# Shaping an antibody Fv around a greasy patch with acidic neighbors

How can an antibody cover exposed aliphatic and aromatic side chains while also satisfying nearby carboxylates and backbone groups? That is the problem posed by this site on a BF1531-like N-terminal domain-containing protein from Bacteroidota. Every structure and outcome here comes from computation, and none from measurement.

Target sequence: MKVFSQLKKNLKQDFSALKTIKIALLGDTATQFLNQALRGTGYDRGYNLDIWEADFNQVEGQVFDPSSELYEFAPDVVVFFLSQS

Starting Fv: VH: DVQLQESGPSLVKPSQTLSLTCSVTGDSITSRIWSWIRKFPGNRLEYMGYVDKDGGASYNPSLKSRISITRDTSKNQYYLDLNSVTTEDTATYYCANRGLEYWGQGTLVTVSA VL: DIVLTQSPATLSVTPGNSVSLSCRASQSVEFLLHWYQQKSHESPRLLIKAVSTLESGIPSRFSGSGSGTDFTLSINSVETEDFGMYFCQQFIQMPTTFGGGTKLEIK

Folding the sequences together gives this model.
Amino acid sequence: MKVFSQLKKNLKQDFSALKTIKIALLGDTATQFLNQALRGTGYDRGYNLDIWEADFNQVEGQVFDPSSELYEFAPDVVVFFLSQS
Amino acid sequence: DVQLQESGPSLVKPSQTLSLTCSVTGDSITSRIWSWIRKFPGNRLEYMGYVDKDGGASYNPSLKSRISITRDTSKNQYYLDLNSVTTEDTATYYCANRGLEYWGQGTLVTVSA
Amino acid sequence: DIVLTQSPATLSVTPGNSVSLSCRASQSVEFLLHWYQQKSHESPRLLIKAVSTLESGIPSRFSGSGSGTDFTLSINSVETEDFGMYFCQQFIQMPTTFGGGTKLEIK
Repeated sequence: MKVFSQLKKNLKQDFSALKTIKIALLGDTATQFLNQALRGTGYDRGYNLDIWEADFNQVEGQVFDPSSELYEFAPDVVVFFLSQS
Repeated sequence: DVQLQESGPSLVKPSQTLSLTCSVTGDSITSRIWSWIRKFPGNRLEYMGYVDKDGGASYNPSLKSRISITRDTSKNQYYLDLNSVTTEDTATYYCANRGLEYWGQGTLVTVSA
Repeated sequence: DIVLTQSPATLSVTPGNSVSLSCRASQSVEFLLHWYQQKSHESPRLLIKAVSTLESGIPSRFSGSGSGTDFTLSINSVETEDFGMYFCQQFIQMPTTFGGGTKLEIK
């Protein structure tokens, strides 16, 4: 297992030959660190994690419109991440 | 208004390839992600897969590489090819957008000897 | 795969009465749960988006509620045009899956 700083170094690597998994990540601004950690871990596992993010305030508009960017991104999985408040 | 229309044979023999066409009007096929869905006798719906805006495809793992979804942008059409069909592939086949908001009429395909 | 279990399989109702249809998910789908209506010889019609938001043109007698794993579609004072199949559908993860459906029929 790597610490976060080691995972961030992976972000400079070449992802072009790796299998892509598409993730929609919806939540507050804390998702920036989660995005970087996920992509760094994905590289170590042989995956290119293509992550689409939406701000907490845009969740309703994205979800309620079947023609929105969320649906047209065609995520393999949708993750809601709300920081503990 | 976006409209979708399925076309193709209504009868296919076992072991052959089922090939269907979806004709799209009211929108460019490159502006959206387009899907195939089927409904079995007994009303079970199965999402089969899609073709994306760049022409890449993604498939339901249950179809185990028997499926191919492609498109022809000059004809504004996209296609379903399902290989090695059995009677269990008898279903009504629908085209739709990725968000499943716009649907074609559906076309019944029977797989029978 | 996420399994959506709808109950009852068939629901007989006299027009004017109200009904509720259940959809239960094998794991949380949050609020990415949609409802479709399908009448005989028609394609599915999007009815309710994201649990509770009615699609444009859908009568206000339809409503939806729930979250996570338990969802309900309610029809207040059923009308004759409401008879047909109702399906729930999740968009939280691939593959996209549908419930087995509830047939709403005249009593």

Numbering runs sequentially along each chain, not by an antibody scheme. Initially, the light chain covers target Val59, Val63, Phe64, Val78 and Phe80, while the heavy chain faces target Ser67, Glu72 and Ala74. Each round modifies the incumbent, the best design so far.

## Round 1

The interface after light-chain F31M/Q93M is predicted to be more stable, and this design becomes the incumbent. In CDR-L1, Phe31 touches target Val59, Val63 and Phe80, whereas Met31 retains only Val63. Position 93 in CDR-L3 just grazes target Asp76 and Val77 either way. These contacts do not explain the gain.

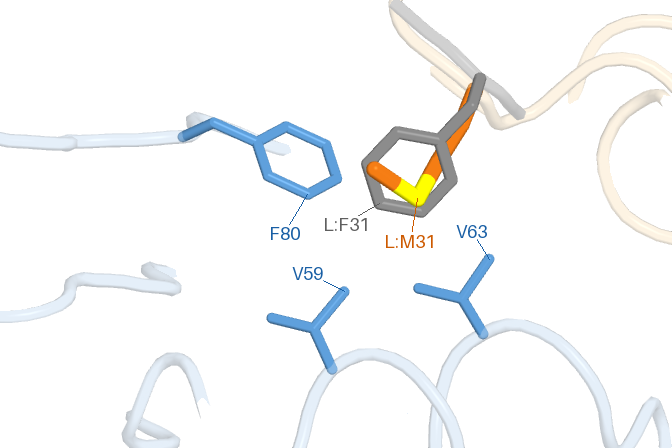
Light-chain F31M near target Val59, Val63 and Phe80, with the old side chain gray, the new one orange and target residues blue. The close-ups each come from a single predicted structure, whose polar contacts are dashed; the text goes by what most predictions agree on, which may be fewer bonds.

## Round 2

Computationally, the binder carrying heavy-chain R98N/G99S binds far less favorably than the incumbent. These CDR-H3 substitutions remove the arginine resting against target Ala74 and add a side chain where glycine skims target Pro66 and Tyr71. The variant cannot be placed reliably, so the cause is unresolved.

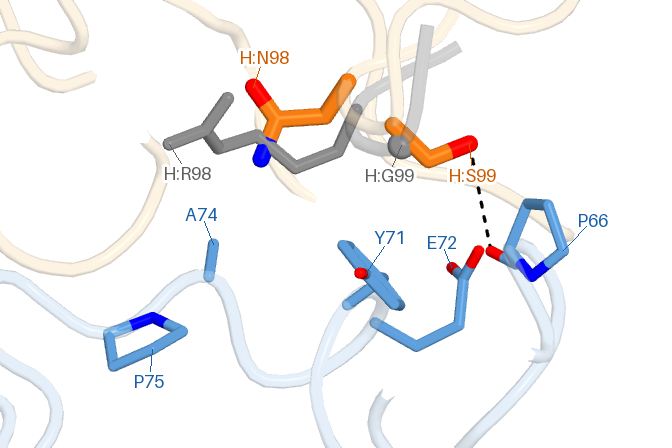
Heavy-chain R98N/G99S near target Pro66, Tyr71 and Ala74.

## Round 3

Light-chain H34Q/F91T gives a much weaker predicted hit, with no dependable binding geometry. In the incumbent, His34 hydrogen-bonds to target Tyr71, and Phe91 lies against Tyr71 and Pro75. Removing both rings may dismantle the tyrosine's seat.

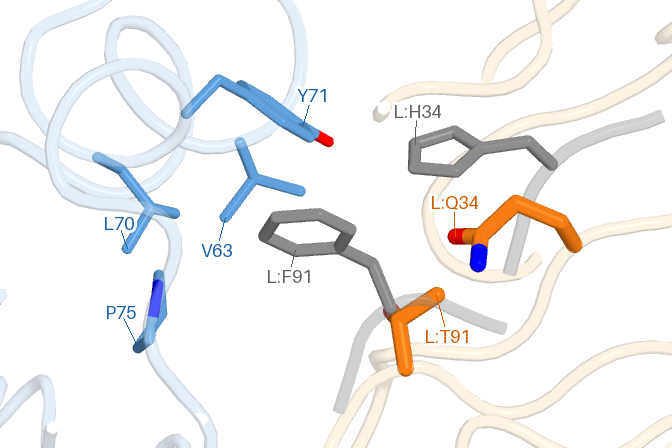
Light-chain H34Q/F91T around target Tyr71 and Pro75.

## Round 4

Light-chain E30V/T53S has a favorable predicted effect on binding, and both substitutions carry forward. Position 30 still contacts target Phe80, and position 53 in CDR-L2 still meets target Phe64. Valine plausibly suits a phenyl ring better than a carboxylate does, though its contribution is not isolated.

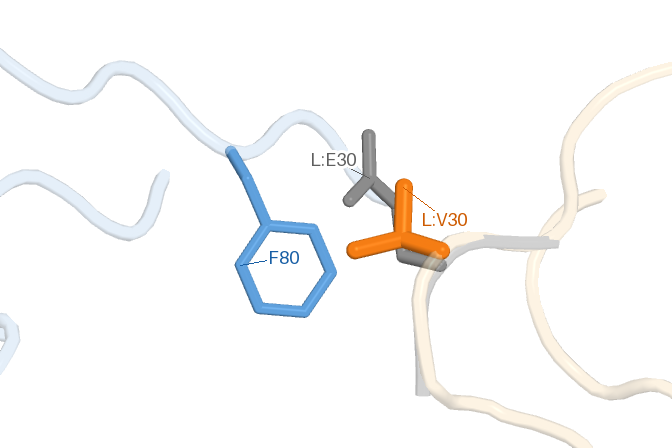
Light-chain E30V beside target Phe80.

## Round 5

With heavy-chain K53R and light-chain V30S/I92L, the interface is plausibly less stable, so the incumbent stays. Heavy-chain Arg53 preserves the salt bridge to target Glu72. Light-chain Ser30 puts a hydroxyl beside target Phe80, while Leu92 keeps its hold on target Val78 but loses Phe80. Light-chain Lys49 also loses its hydrogen bond to the target Phe64 backbone. Poorer nonpolar cover of Phe80 may contribute.

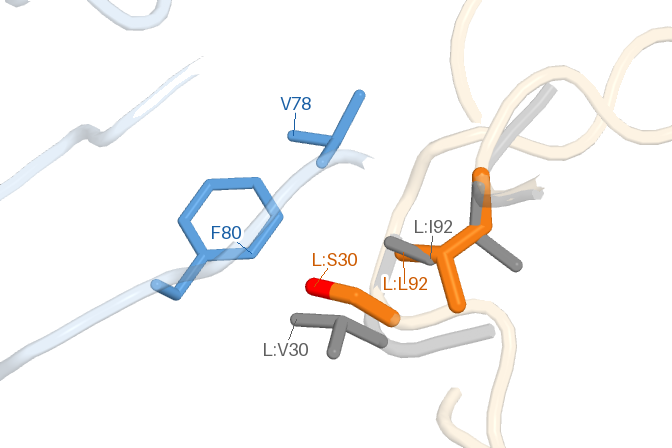
Light-chain V30S/I92L near target Val78 and Phe80.

## Round 6

The binder carrying heavy-chain R98V and light-chain M94K/T96W is computed to bind more favorably and becomes the incumbent. Heavy-chain Val98 meets target Tyr71 and Glu72, where arginine met Ala74. Light-chain Trp96 now covers Ala74, whereas threonine had no steady partner.

Light-chain Lys94 keeps methionine's backbone pairing with target Asp76. It adds a salt bridge to that residue, a hydrogen bond to the Ala74 backbone and contact with Pro75. Charge pairing and fuller packing could both help.

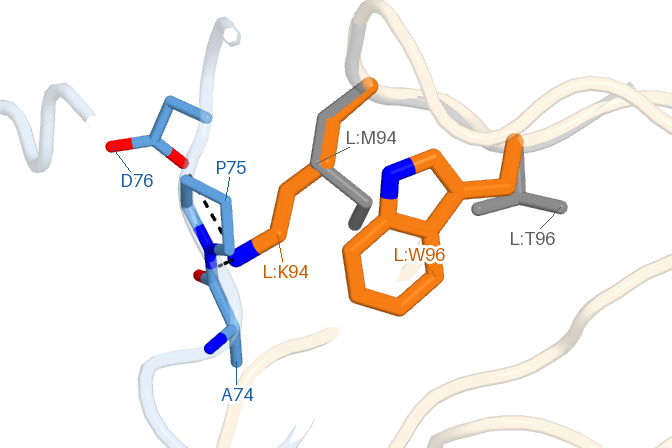
Light-chain M94K/T96W near target Ala74, Pro75 and Asp76.

## Round 7

Heavy-chain K53F/G99R yields a far weaker predicted hit. Phe53 in CDR-H2 touches target Glu72 but forfeits the salt bridge. Arg99 forms its own bridge to Glu72 and hydrogen-bonds to the target Pro66 backbone, yet heavy-chain Arg32 loses target Ser67 and Glu72. The newcomer seems to displace established contacts.

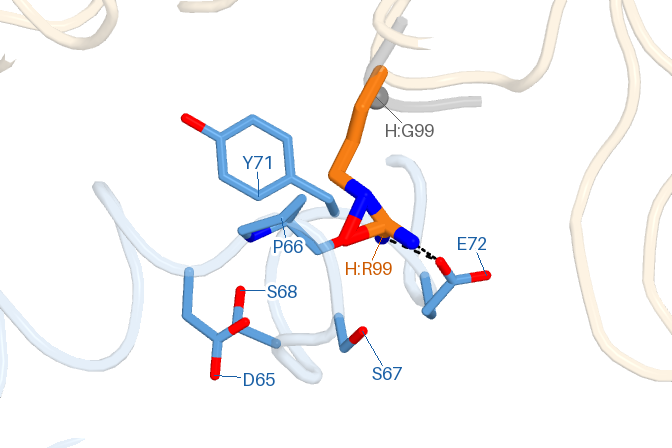
Heavy-chain G99R near target Pro66, Ser67, Tyr71 and Glu72.

## Round 8

The computed effect of heavy-chain V98A with light-chain K49F is strongly unfavorable, and no trustworthy complex emerges. Alanine trims the side chain that meets target Tyr71 and Glu72. At framework position 49, phenylalanine cannot reproduce lysine's hydrogen bond to the target Phe64 backbone. Either loss could matter.

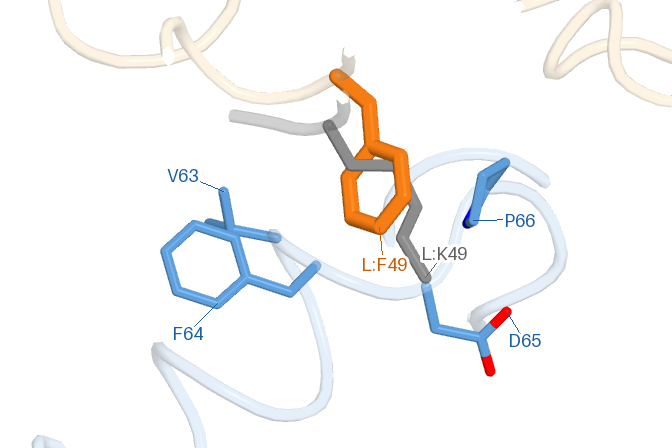
Light-chain K49F near target Phe64 and Pro66.

## Round 9

After heavy-chain G99N and light-chain K94L, the modelled interface is much less stable. Leu94 keeps the backbone pairing with target Asp76 but loses the salt bridge and the hydrogen bond to Ala74. Asn99 bonds to the target Pro66 backbone, while heavy-chain Arg32 and Ile33 lose their hydrogen bonds to the target. As in round 7, a side chain at 99 accompanies disruption of CDR-H1.

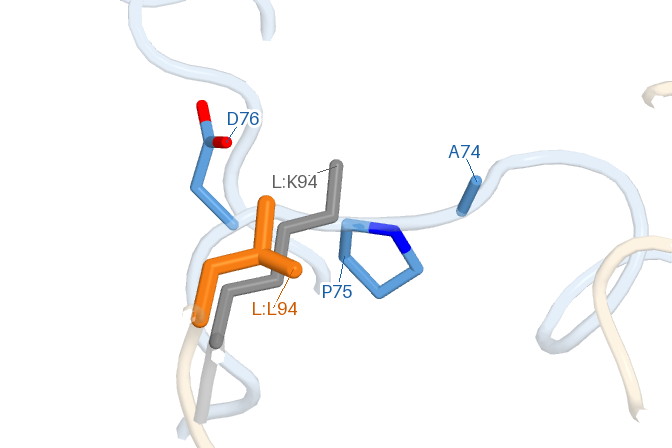
Light-chain K94L near target Ala74, Pro75 and Asp76.

## Round 10

Computationally, heavy-chain Y50K/E101D binds far less favorably. Lys50 still touches target Ala74, though without a ring. The shorter Asp101 escapes glutamate's like-charge approach to target Asp65 but loses the hydrogen bond to target Ser67. Reach may matter more here than relief from repulsion.

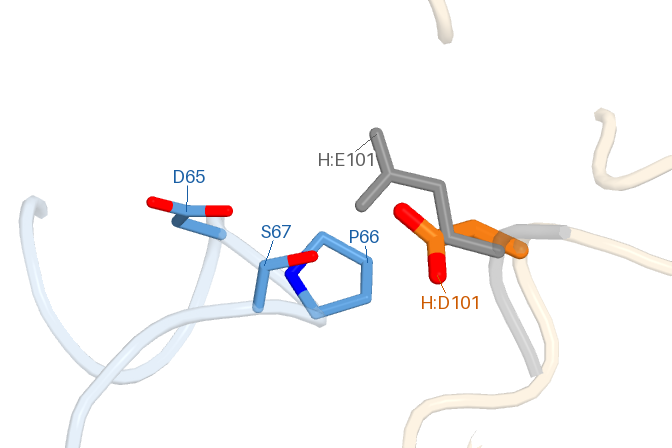
Heavy-chain E101D near target Asp65, Pro66 and Ser67.

## Round 11

The binder with heavy-chain V98I and light-chain F91D is a much weaker predicted hit. Ile98 contacts target Ala74 in place of Tyr71 and Glu72, and heavy-chain Arg32 and Ile33 lose interactions with Glu72. Asp91 hydrogen-bonds to Tyr71 but gives up the ring's packing, and burying its charge is probably costly.

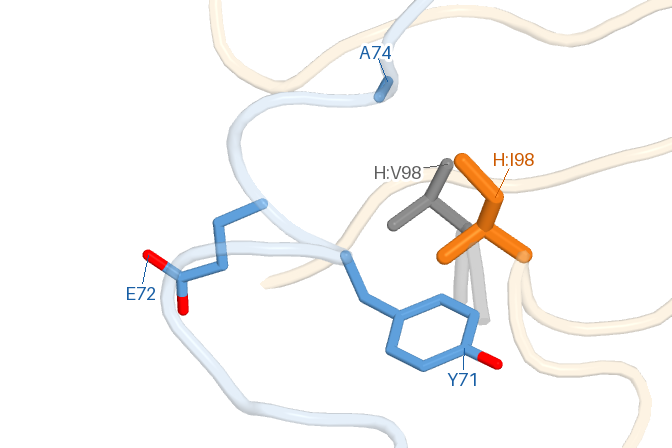
Heavy-chain V98I near target Tyr71, Glu72 and Ala74.

## Round 12

Light-chain M31F/M93Q/W96P is predicted to be unfavorable for binding. Restored Phe31 reaches target Val59 but misses Phe64, which Met31 touches in the incumbent along with Val63 and Phe80. Gln93 keeps the contact with target Val77, while Pro96 abandons target Ala74. The result fits the earlier gains without separating their sources.

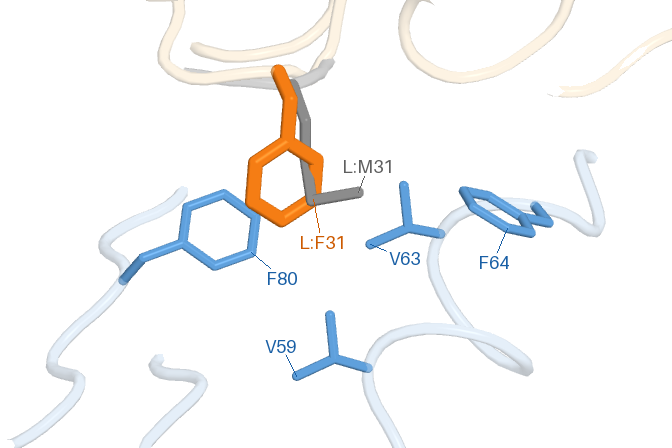
Light-chain M31F near target Val59, Val63, Phe64 and Phe80.

## Round 13

The interface after light-chain A50L/K94Q is expected to be far less stable, and its geometry is uncertain. Ala50 sits against target Val63 and Phe64, where leucine may not fit. Neutral glutamine cannot replace lysine's salt bridge to target Asp76.

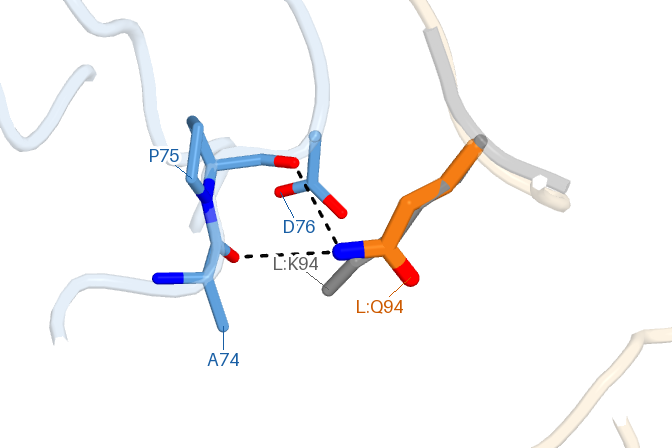
Light-chain K94Q near target Ala74, Pro75 and Asp76.

## Round 14

The binder carrying light-chain H34Y/K49R is computed to bind much less favorably. Tyr34 keeps the hydrogen bond to target Tyr71 and adds another to the Val63 backbone. Arg49 retains the bond to the target Phe64 backbone. However, heavy-chain Arg32 and Val98 and light-chain Met31 all lose contacts, suggesting that the extra bulk disturbs the wider fit.

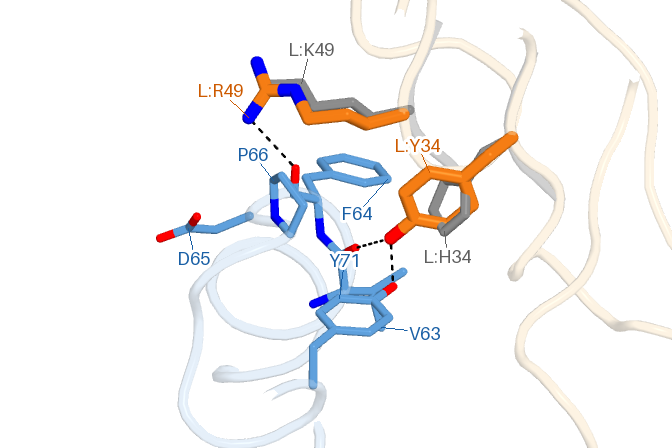
Light-chain H34Y/K49R near target Val63, Phe64, Pro66 and Tyr71.

## Round 15

Light-chain F91H/I92L gives a comparable predicted hit, and the incumbent stays. His91 holds target Tyr71 but not Pro75, Leu92 holds target Val78 but not Phe80, and light-chain Met31 gains target Val59. Set beside the threonine and aspartate variants, this suggests that a ring matters at 91. It also makes I92L alone a less likely explanation for round 5.

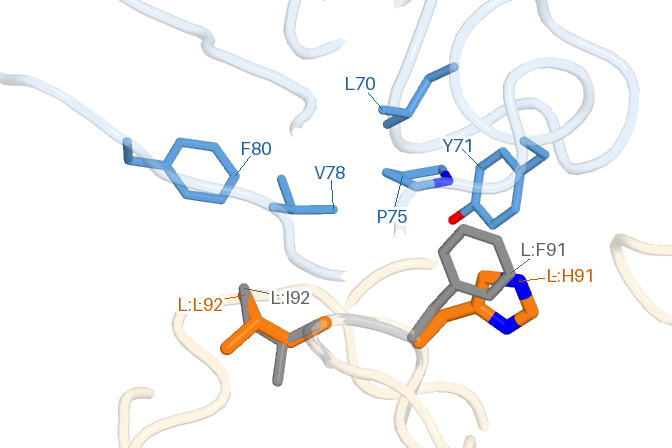
Light-chain F91H/I92L near target Tyr71, Pro75, Val78 and Phe80.

## Round 16

Heavy-chain I33W with light-chain L32Y/I92M has a strongly unfavorable predicted effect and leaves the binding mode unresolved. In the incumbent, Ile33 adjoins target Glu72, Leu32 nestles among target Val63, Val78 and Phe80, and Ile92 covers Val78 and Phe80. The larger aromatics may overfill these spaces.

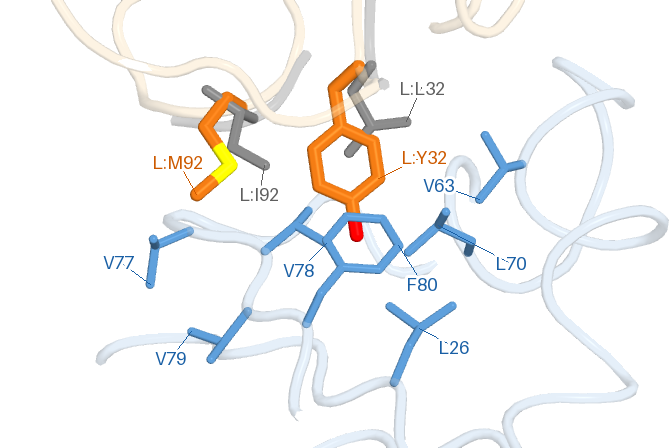
Light-chain L32Y/I92M laid onto the earlier design's pose, near target Val63, Val78 and Phe80.

## Round 17

With heavy-chain V98Y and light-chain L32I, the interface is predicted to be far less stable. Ile32 keeps leucine's partners, although light-chain Met31 loses target Val63. Tyr98 touches target Tyr71 and Ala74 but leaves Glu72, and heavy-chain Arg32 and Ile33 lose interactions there, echoing round 11.

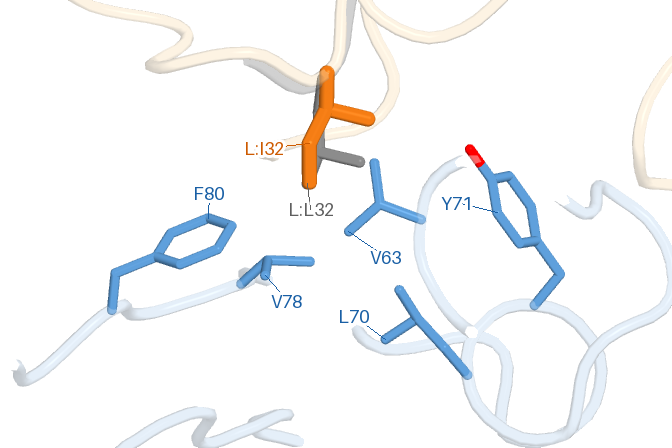
Light-chain L32I near target Val63, Val78 and Phe80.

## The resulting design

The best design comes from round 6, combining heavy-chain R98V with light-chain E30V/F31M/T53S/Q93M/M94K/T96W. It is predicted to bind far better than the start, with moderate confidence in the modelled interface.

Final Fv: VH: DVQLQESGPSLVKPSQTLSLTCSVTGDSITSRIWSWIRKFPGNRLEYMGYVDKDGGASYNPSLKSRISITRDTSKNQYYLDLNSVTTEDTATYYCANVGLEYWGQGTLVTVSA VL: DIVLTQSPATLSVTPGNSVSLSCRASQSVVMLLHWYQQKSHESPRLLIKAVSSLESGIPSRFSGSGSGTDFTLSINSVETEDFGMYFCQQFIMKPWTFGGGTKLEIK

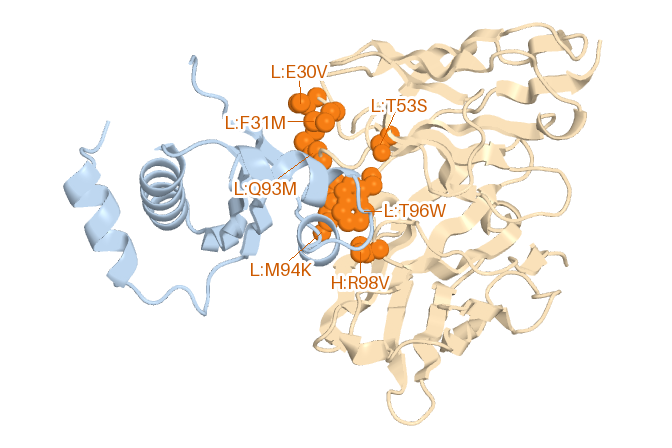
The final complex, with the target pale blue, the binder pale orange and side chains that differ from the start as orange spheres.

## What this target wants

Because substitutions were always combined, preferences at single positions remain inferences. Over target Val63, Phe64, Val78 and Phe80, the predictions favor nonpolar cover from light-chain Val30, Met31, Leu32 and Ile92, with a small Ala50. Around target Tyr71, they favor light-chain His34, a ring at light-chain 91 and a compact valine at heavy-chain 98. Light-chain Trp96 suits target Ala74.

The favored polar anchors are light-chain Lys94 for target Asp76, light-chain Lys49 for the Phe64 backbone, a cation at heavy-chain 53 for Glu72, and heavy-chain Arg32 and Glu101 for Ser67. Light-chain 92 and 94 also pair backbone to backbone with the target.

The predictions discourage side chains at heavy-chain 99, extra bulk at snug positions, and new hydrogen bonds gained at the expense of CDR-H1's grip on target Ser67 and Glu72.